# Minibinder design against a Gloeobacter response regulator

The target was a two-component response regulator from Gloeobacter, possibly a single domain of the full protein. The site was a helical surface and its neighbouring loops, approached by an 81-residue minibinder.

Target sequence: MRAERRTILLVENNPAAVVMVERAFRQGQLDFALKVVLDGREALLYLGGEPPYTDRESYPLPVMVISNIQMPHVSGFELLTWMRRQDHLKDIPVVMLSSSALESDSDQAYALGAFSYLIKPIGTESLINVVQSLNLS

Starting binder: MREFIERSDRELRELVKNPDATFEELLEKLRRMLDVLEEMLENEDISEEERRELYESRDRWLEIMEDAWEERQERRRRRAQ

A model of the two together, with the target as the first chain:
């Protein structure tokens, strides 16, 4: 068993969605640590290394961010845009989660540089496939 | 199996109605319910009908939690300055 696992950051405040992501990781035997923050403002603090997330041993930079789009104050689109402006964050894959099936929303996500766009409720298999794509290429 | 499902339904519905229940309490309750359900699904002796009932229960619990949590967030948005 490896003591050092790569980190995936989940920006999600719904307990059902958090549990489904956790179960997908277990079912797919995905060897990643999952860190959860509850909104876009906290995600900015985490990714920016701002208090209380200043210690990168405790709060490692993630290899992927999975985030809701519709969040108060800082939306997933705003978070993605901000990340792409930061030299040290701009290459981190971002998976957007949305309740919207509108093509205009998915087109906007990809235009902003999203790695993938998944429609809620998220199927376990869809999530496993997206995460595994980091390792198969 | 039926007794676990009925108890879990009741307990979850009661917990989501409690305005003092925290995110962590809701998350932990759901984790425990799904752990037990998944152990039952790994039992090779359950019938196809029982397996379907377990999947239906899982989906129902997730929906209950999702609806209740969204309702809480809507109330918080309406109360914000």
């Amino acid at each position: 068993m490896r003591a050092e696992r790569r980190t995936i950051l989940l920006v999600e405040n719904n307990p059902a969605a958090v549990v489904m992501v956790e179960r997908a990781f277990r079912q797919g035997q995905l060897d990643f640590a999952l860190k959860v923050v509850l909104d876009g403002r906290e995600a900015l603090l985490y990714l920016g290394g701002e208090p209380p997330y200043t210690d990168r041993e405790s709060y490692p930079l993630p290899v992927m961010v999975i985030s809701n789009i519709q969040m108060p104050h800082v939306s997933g689109f705003e978070l993605l845009t901000w990340m792409r402006r930061q030299d040290h964050l701009k290459d981190i894959p971002v998976v957007m989660l949305s309740s919207s099936a509108l093509e205009s929303d998915s087109d906007q996500a990809y235009a902003l540089g999203a790695f993938s766009y998944l429609i809620k409720p998220i199927g376990t298999e869809s999530l496993i496939n997206v995460v595994q794509s980091l390792n198969l290429s | 199996m039926r007794e676990f499902i009925e108890r879990s339904d009741r307990e979850l519905r009661e917990l989501v109605k409690n305005p003092d229940a925290t995110f962590e309490e809701l998350l932990e309750k759901l984790r425990r319910m799904l752990d037990v359900l998944e152990e039952m699904l790994e039992n090779e002796d359950i019938s196809e009908e029982e397996r379907r009932e377990l999947y239906e229960s899982r989906d129902r619990w997730l929906e209950i939690m999702e609806d209740a949590w969204e309702e809480r967030q809507e109330r918080r948005r309406r109360r914000a300055q």

All structures and binding effects here were computed rather than measured, and may be mistaken.

The starting binder used its second and third helices to cover a nonpolar patch around target P15, A16, V19 and M20, and to pair charges with target E22, R23 and R26. Each candidate was made from, and compared with, the best design so far, called the reference.

## F23W

F23W lowered predicted affinity. Binder F23, in helix 2, had rested against target N13, P15 and L38, whereas the tryptophan kept only P15. The binder shifted, gaining contacts with target A16 and T124 but losing others, including the salt bridge from binder R31 to target E22. The larger ring probably did not fit the same space.

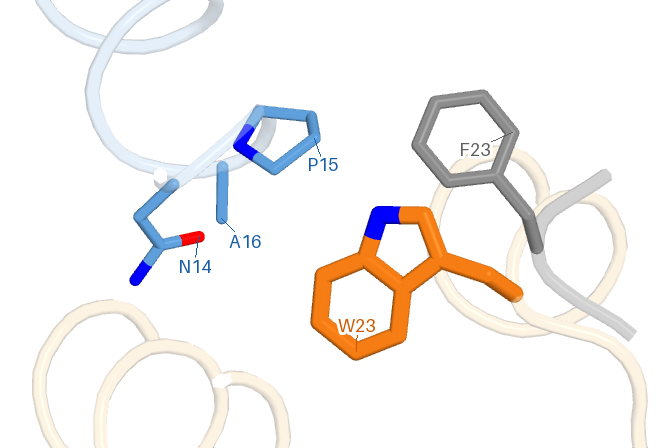
F23W near target N14, P15 and A16, with the old side chain in gray, the new one in orange and target residues in blue. Each close-up shows one of several predicted models, with close polar atoms joined by dashes; the text goes by what most predictions agree on, which may be fewer bonds.

## L34D

With L34D, predicted affinity was essentially unchanged. The helix 2 leucine had lain against target V19 and R23; aspartate still touched V19 and formed salt bridges with R23 and R26. However, binder D35 lost its bridges to those arginines, and binder R58 came close to the like-charged R23. The new pairs seem to have displaced existing ones without a net gain, and the starting design remained the reference.

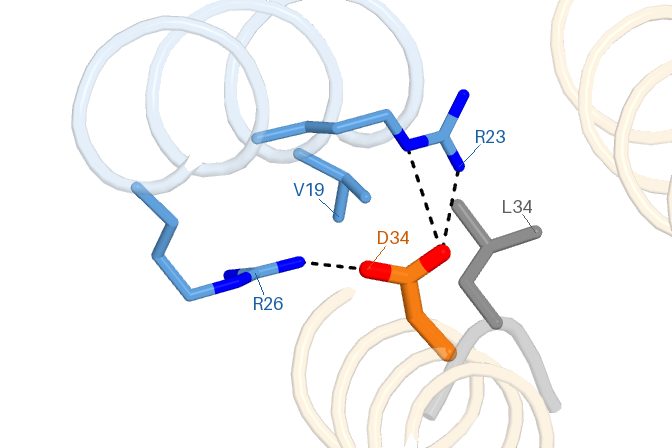
L34D beside target V19, R23 and R26.

## E38L

E38L was predicted to weaken binding sharply. Binder E38, also in helix 2, had formed salt bridges with target R23 and R26, which leucine cannot do. The candidate could not be placed reliably on the target, suggesting that this charge helped anchor the binder.

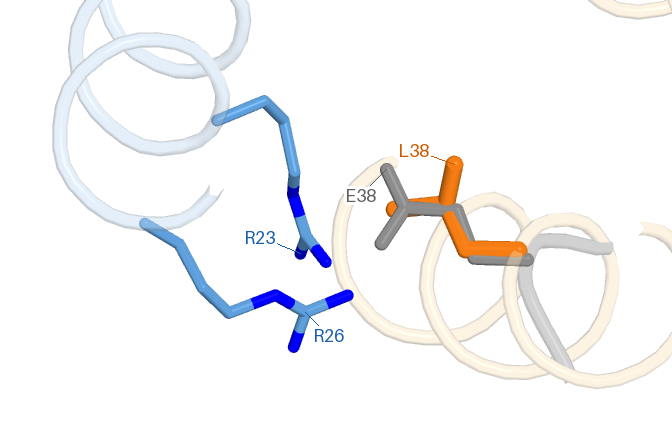
E38L with target R23 and R26.

## E66D

The modelled interaction was about as strong after E66D. Binder E66, in helix 3, had only grazed target N14 and A16, while the shorter aspartate made a hydrogen bond to N14. That bond brought no clear benefit, and the replacement was not kept.

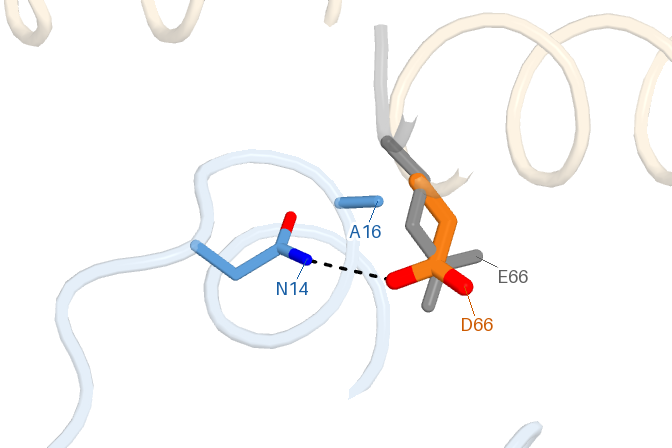
E66D next to target N14 and A16.

## E38I

Predicted affinity fell steeply with E38I, and the binding arrangement became uncertain. Like leucine, isoleucine offered no charge to target R23 and R26, so the lost salt bridges were again the likely cause.

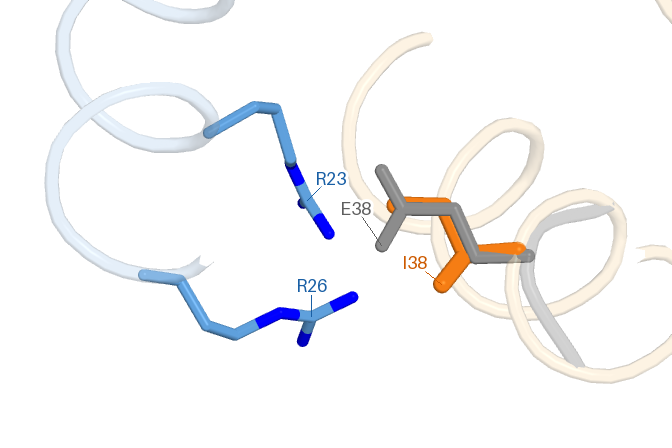
E38I with target R23 and R26.

## E66A

E66A made the modelled interaction much weaker, leaving no dependable placement for the binder. The glutamate's marginal contacts with target N14 and A16 did not explain so large an effect. Since aspartate had been tolerated, a polar group may have mattered here.

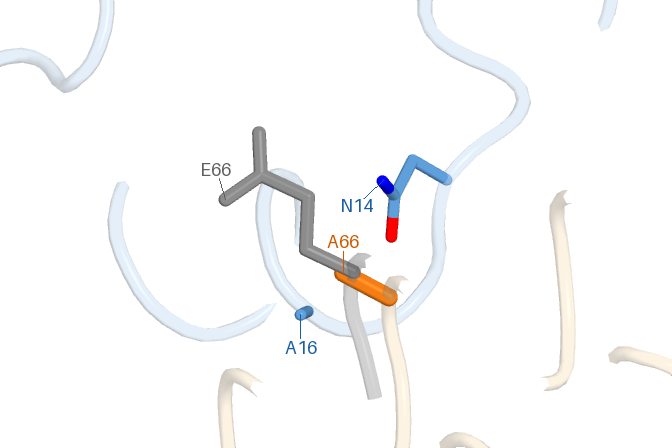
E66A next to target N14 and A16.

## E38Q + E66F + Q73H

Together, E38Q + E66F + Q73H greatly decreased predicted affinity. Glutamine removed the charge facing target R23 and R26, phenylalanine put a bulky ring near N14 and A16, and histidine replaced a helix 3 residue that had only brushed N13. No trustworthy complex emerged, and the loss could not be assigned to any one replacement.

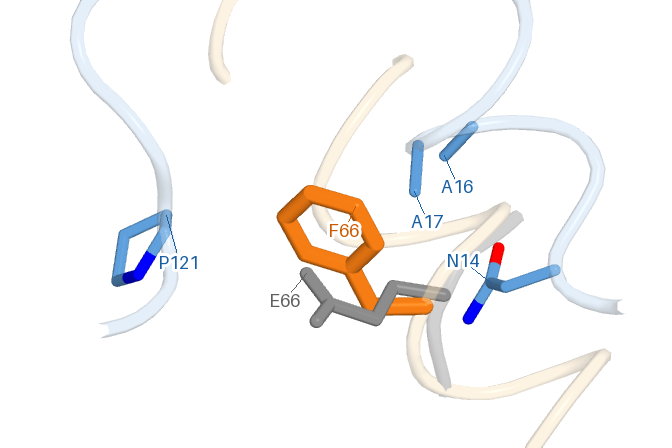
E66F among target N14, A16, A17 and P121.

## R31N

R31N raised predicted affinity. Binder R31, in helix 2, had made a salt bridge with target E22 and a backbone hydrogen bond to target R23. Asparagine gave up the bridge, kept the backbone bond and added another hydrogen bond to R23.

The binder also shifted: its L27, R58 and D59 met target A16, M20 and P121, respectively, while some contacts with P15, V18 and L38 disappeared. A small neutral amide may have suited the neighbourhood of R23 better than another positive charge. This candidate became the reference.

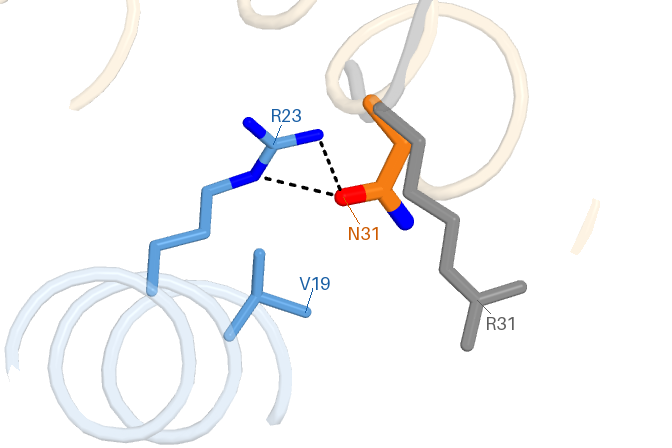
R31N beside target V19 and R23.

## E38Y + L62I + E66Y

The modelled interface deteriorated badly under E38Y + L62I + E66Y, and the binder's position was unresolved. In the new reference, binder E38 paired with target R23 and R26, L62 in helix 3 lay against M20 and P121, and E66 paired with K120. The tyrosines removed both acidic groups while isoleucine reshaped a nonpolar contact; any of these could have contributed.

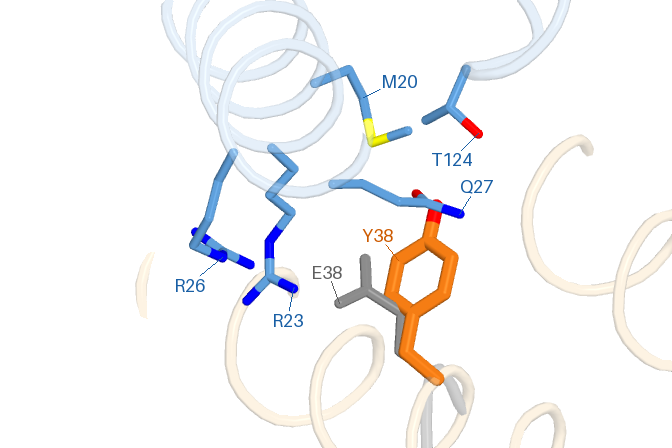
E38Y among target M20, R23, R26, Q27 and T124.

## L34V

Predicted affinity was much lower with L34V. Valine still touched target R23, as the leucine had, but the binder moved. It regained contacts with target V18, V19 and L38 and lost those with A16, M20 and P121 that had appeared with R31N. Leucine and the previously tolerated aspartate both branch farther from the backbone than valine, so shape may have mattered more here than hydrophobicity.

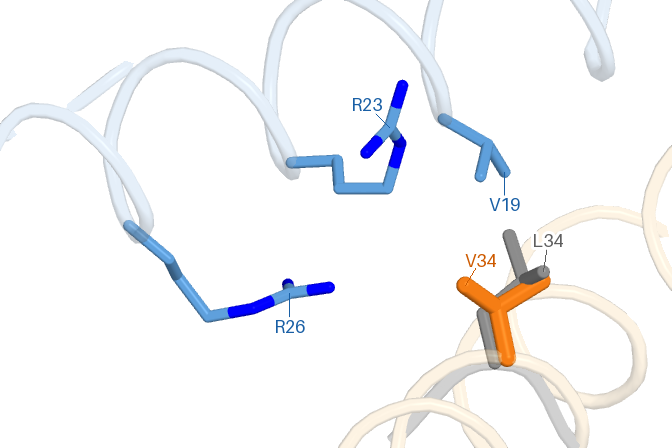
L34V beside target V19, R23 and R26.

## E38Y + D59L + M65Q

E38Y + D59L + M65Q was predicted to weaken binding severely, with no credible docking arrangement. Tyrosine removed the acid facing target R23 and R26. In helix 3, leucine replaced the aspartate touching target P121, and polar glutamine replaced the methionine against A16. The result fitted the earlier losses at position 38, although the other replacements may have added to it.

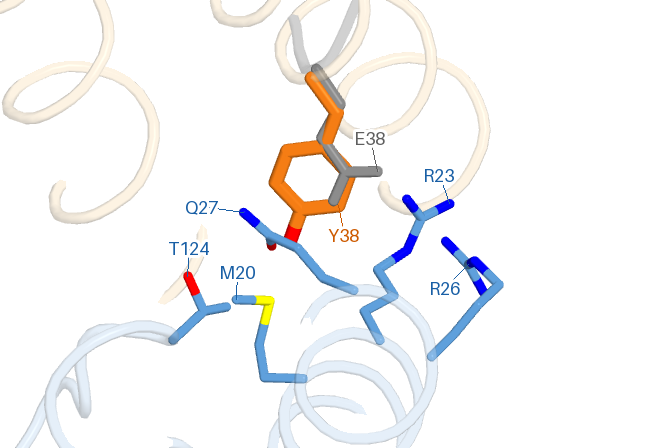
E38Y with target M20, R23, R26, Q27 and T124.

## W69Y

The modelled interaction got weaker with W69Y. Binder W69, in helix 3, had covered target N13, N14 and P15. Tyrosine kept the latter two contacts and hydrogen-bonded to the backbone of N13, but binder L62 lost target P121 and binder E66 lost its salt bridge to K120. The broader tryptophan ring may have seated this helix better.

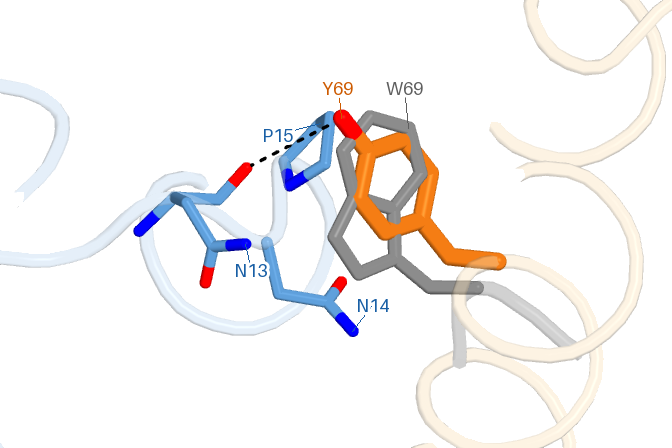
W69Y against target N13, N14 and P15.

## L27K + M65Y + E66N

Predicted affinity increased with L27K + M65Y + E66N. In helix 2, binder L27 had touched target P15 and A16; lysine instead lay along V19 and formed a salt bridge with E22, which had lost its partner with R31N. Tyrosine at 65 covered target P15, A16 and V19, where methionine had reached only A16. Asparagine at 66 gave up the bridge to target K120, but nestled against A16 and hydrogen-bonded to its backbone and to N14.

The binder shifted, bringing its L30 onto target V19 and L62 onto A16, while its F23, R58 and D59 left P15, M20 and P121. Wider coverage of the nonpolar patch and well-matched polar partners plausibly helped, though no replacement was tested alone. All three were carried into the new reference.

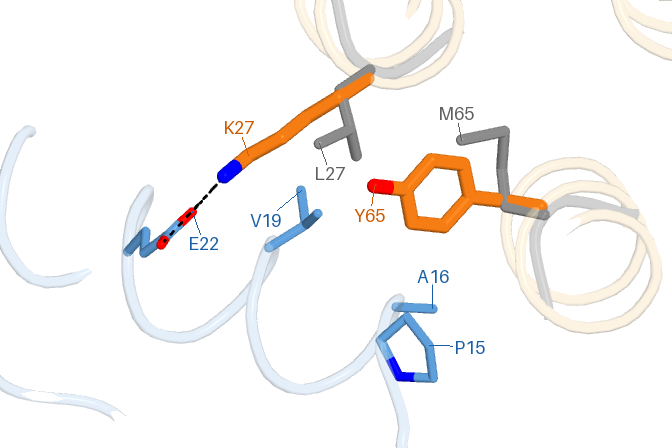
L27K and M65Y with target P15, A16, V19 and E22.

## E38K

E38K caused a large drop in predicted affinity. In this reference, binder E38 made a salt bridge with target R23 and a hydrogen bond to Q27. Lysine held no consistent contact, and the binder adopted a different orientation, probably because attraction to the arginine had turned into repulsion.

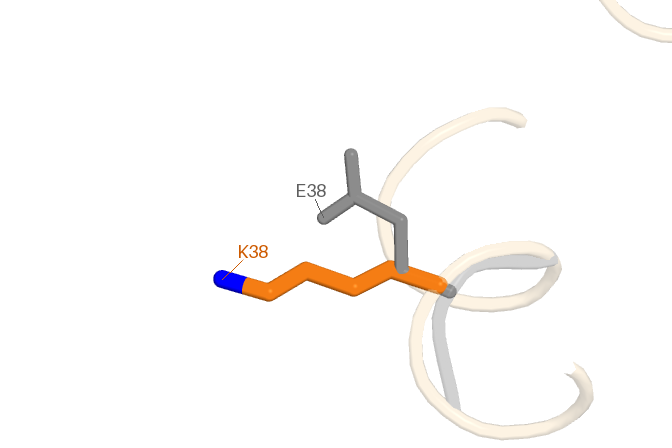
Close-up of the E38K replacement.

## K27N + L62I + N66Q

The modelled interaction became far weaker after K27N + L62I + N66Q, and the complex was poorly defined. Asparagine could not keep the salt bridge to target E22, isoleucine changed the shape presented to A16 and M20, and glutamine lengthened the side chain bonded to N14 and A16. Their individual effects could not be separated.

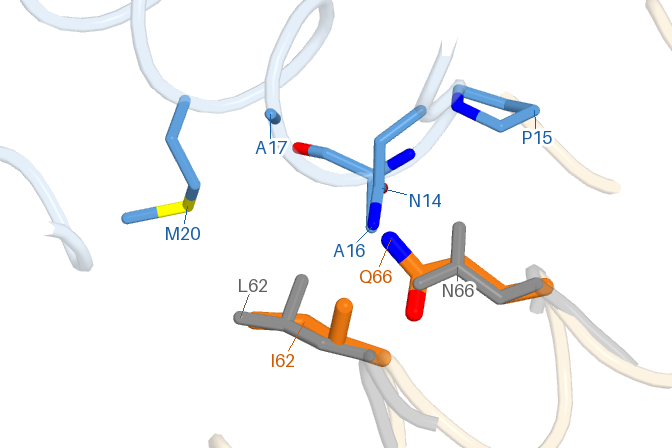
N66Q and L62I near target N14, P15, A16, A17 and M20.

## D35E + E38A + L62Q

D35E + E38A + L62Q lowered predicted affinity drastically, leaving the binding geometry in doubt. Glutamate at 35 lengthened one partner of target R23, alanine removed the other acid and its bond to Q27, and glutamine put a polar group against A16 and M20. Losing binder E38 was a plausible cause, but was not isolated here.

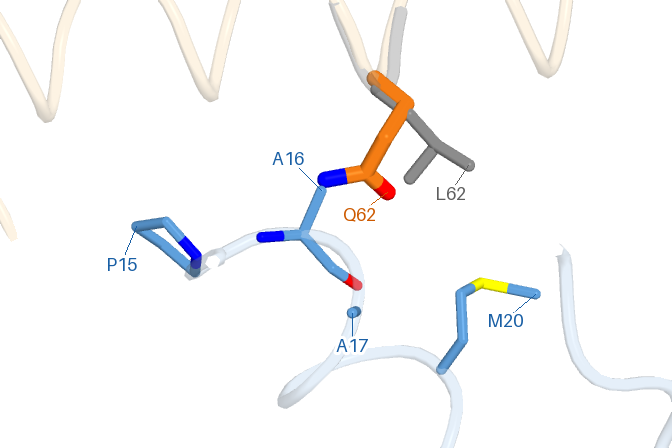
L62Q near target P15, A16, A17 and M20.

## The resulting design

The best design overall carried L27K + R31N + M65Y + E66N. Its predicted affinity was higher than that of the starting binder, and its interface was modelled with confidence.

Final binder: MREFIERSDRELRELVKNPDATFEELKEKLNRMLDVLEEMLENEDISEEERRELYESRDRWLEIYNDAWEERQERRRRRAQ

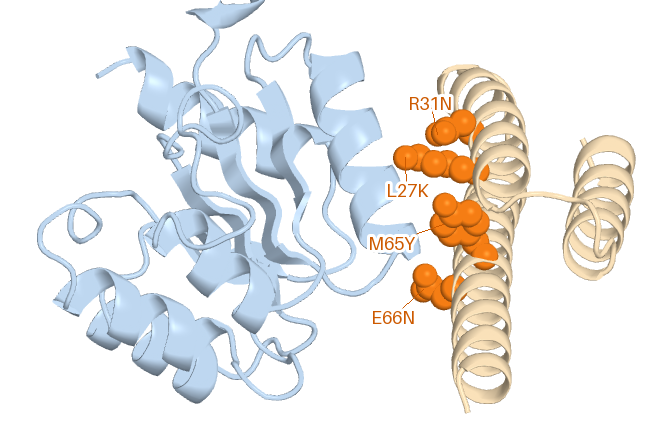
The final complex, with the target in pale blue, the binder in pale orange and side chains that differ from the start as orange spheres.

## What the target wants from a binder

The predictions favored an acidic and polar group of residues around target R23: glutamate at binder position 38, supported by D35 and N31, with leucine at 34. Every candidate that replaced E38 had much lower predicted affinity, whether the new side chain was nonpolar, neutral polar or positive, though some carried other replacements too.

Over target P15, A16, V19 and M20, the favored design placed nonpolar and aromatic side chains: binder L30, L62, Y65 and W69. At the edges, it used lysine at 27 for target E22 and a short polar residue at 66 for N14 and the A16 backbone. The support for K27, Y65 and N66 applied to them as a set.

Besides losing the acid at 38, the predictions argued against tryptophan at 23, valine at 34, alanine at 66 and tyrosine at 69. They also gave no reward for a new salt bridge that merely took over a neighbour's partners.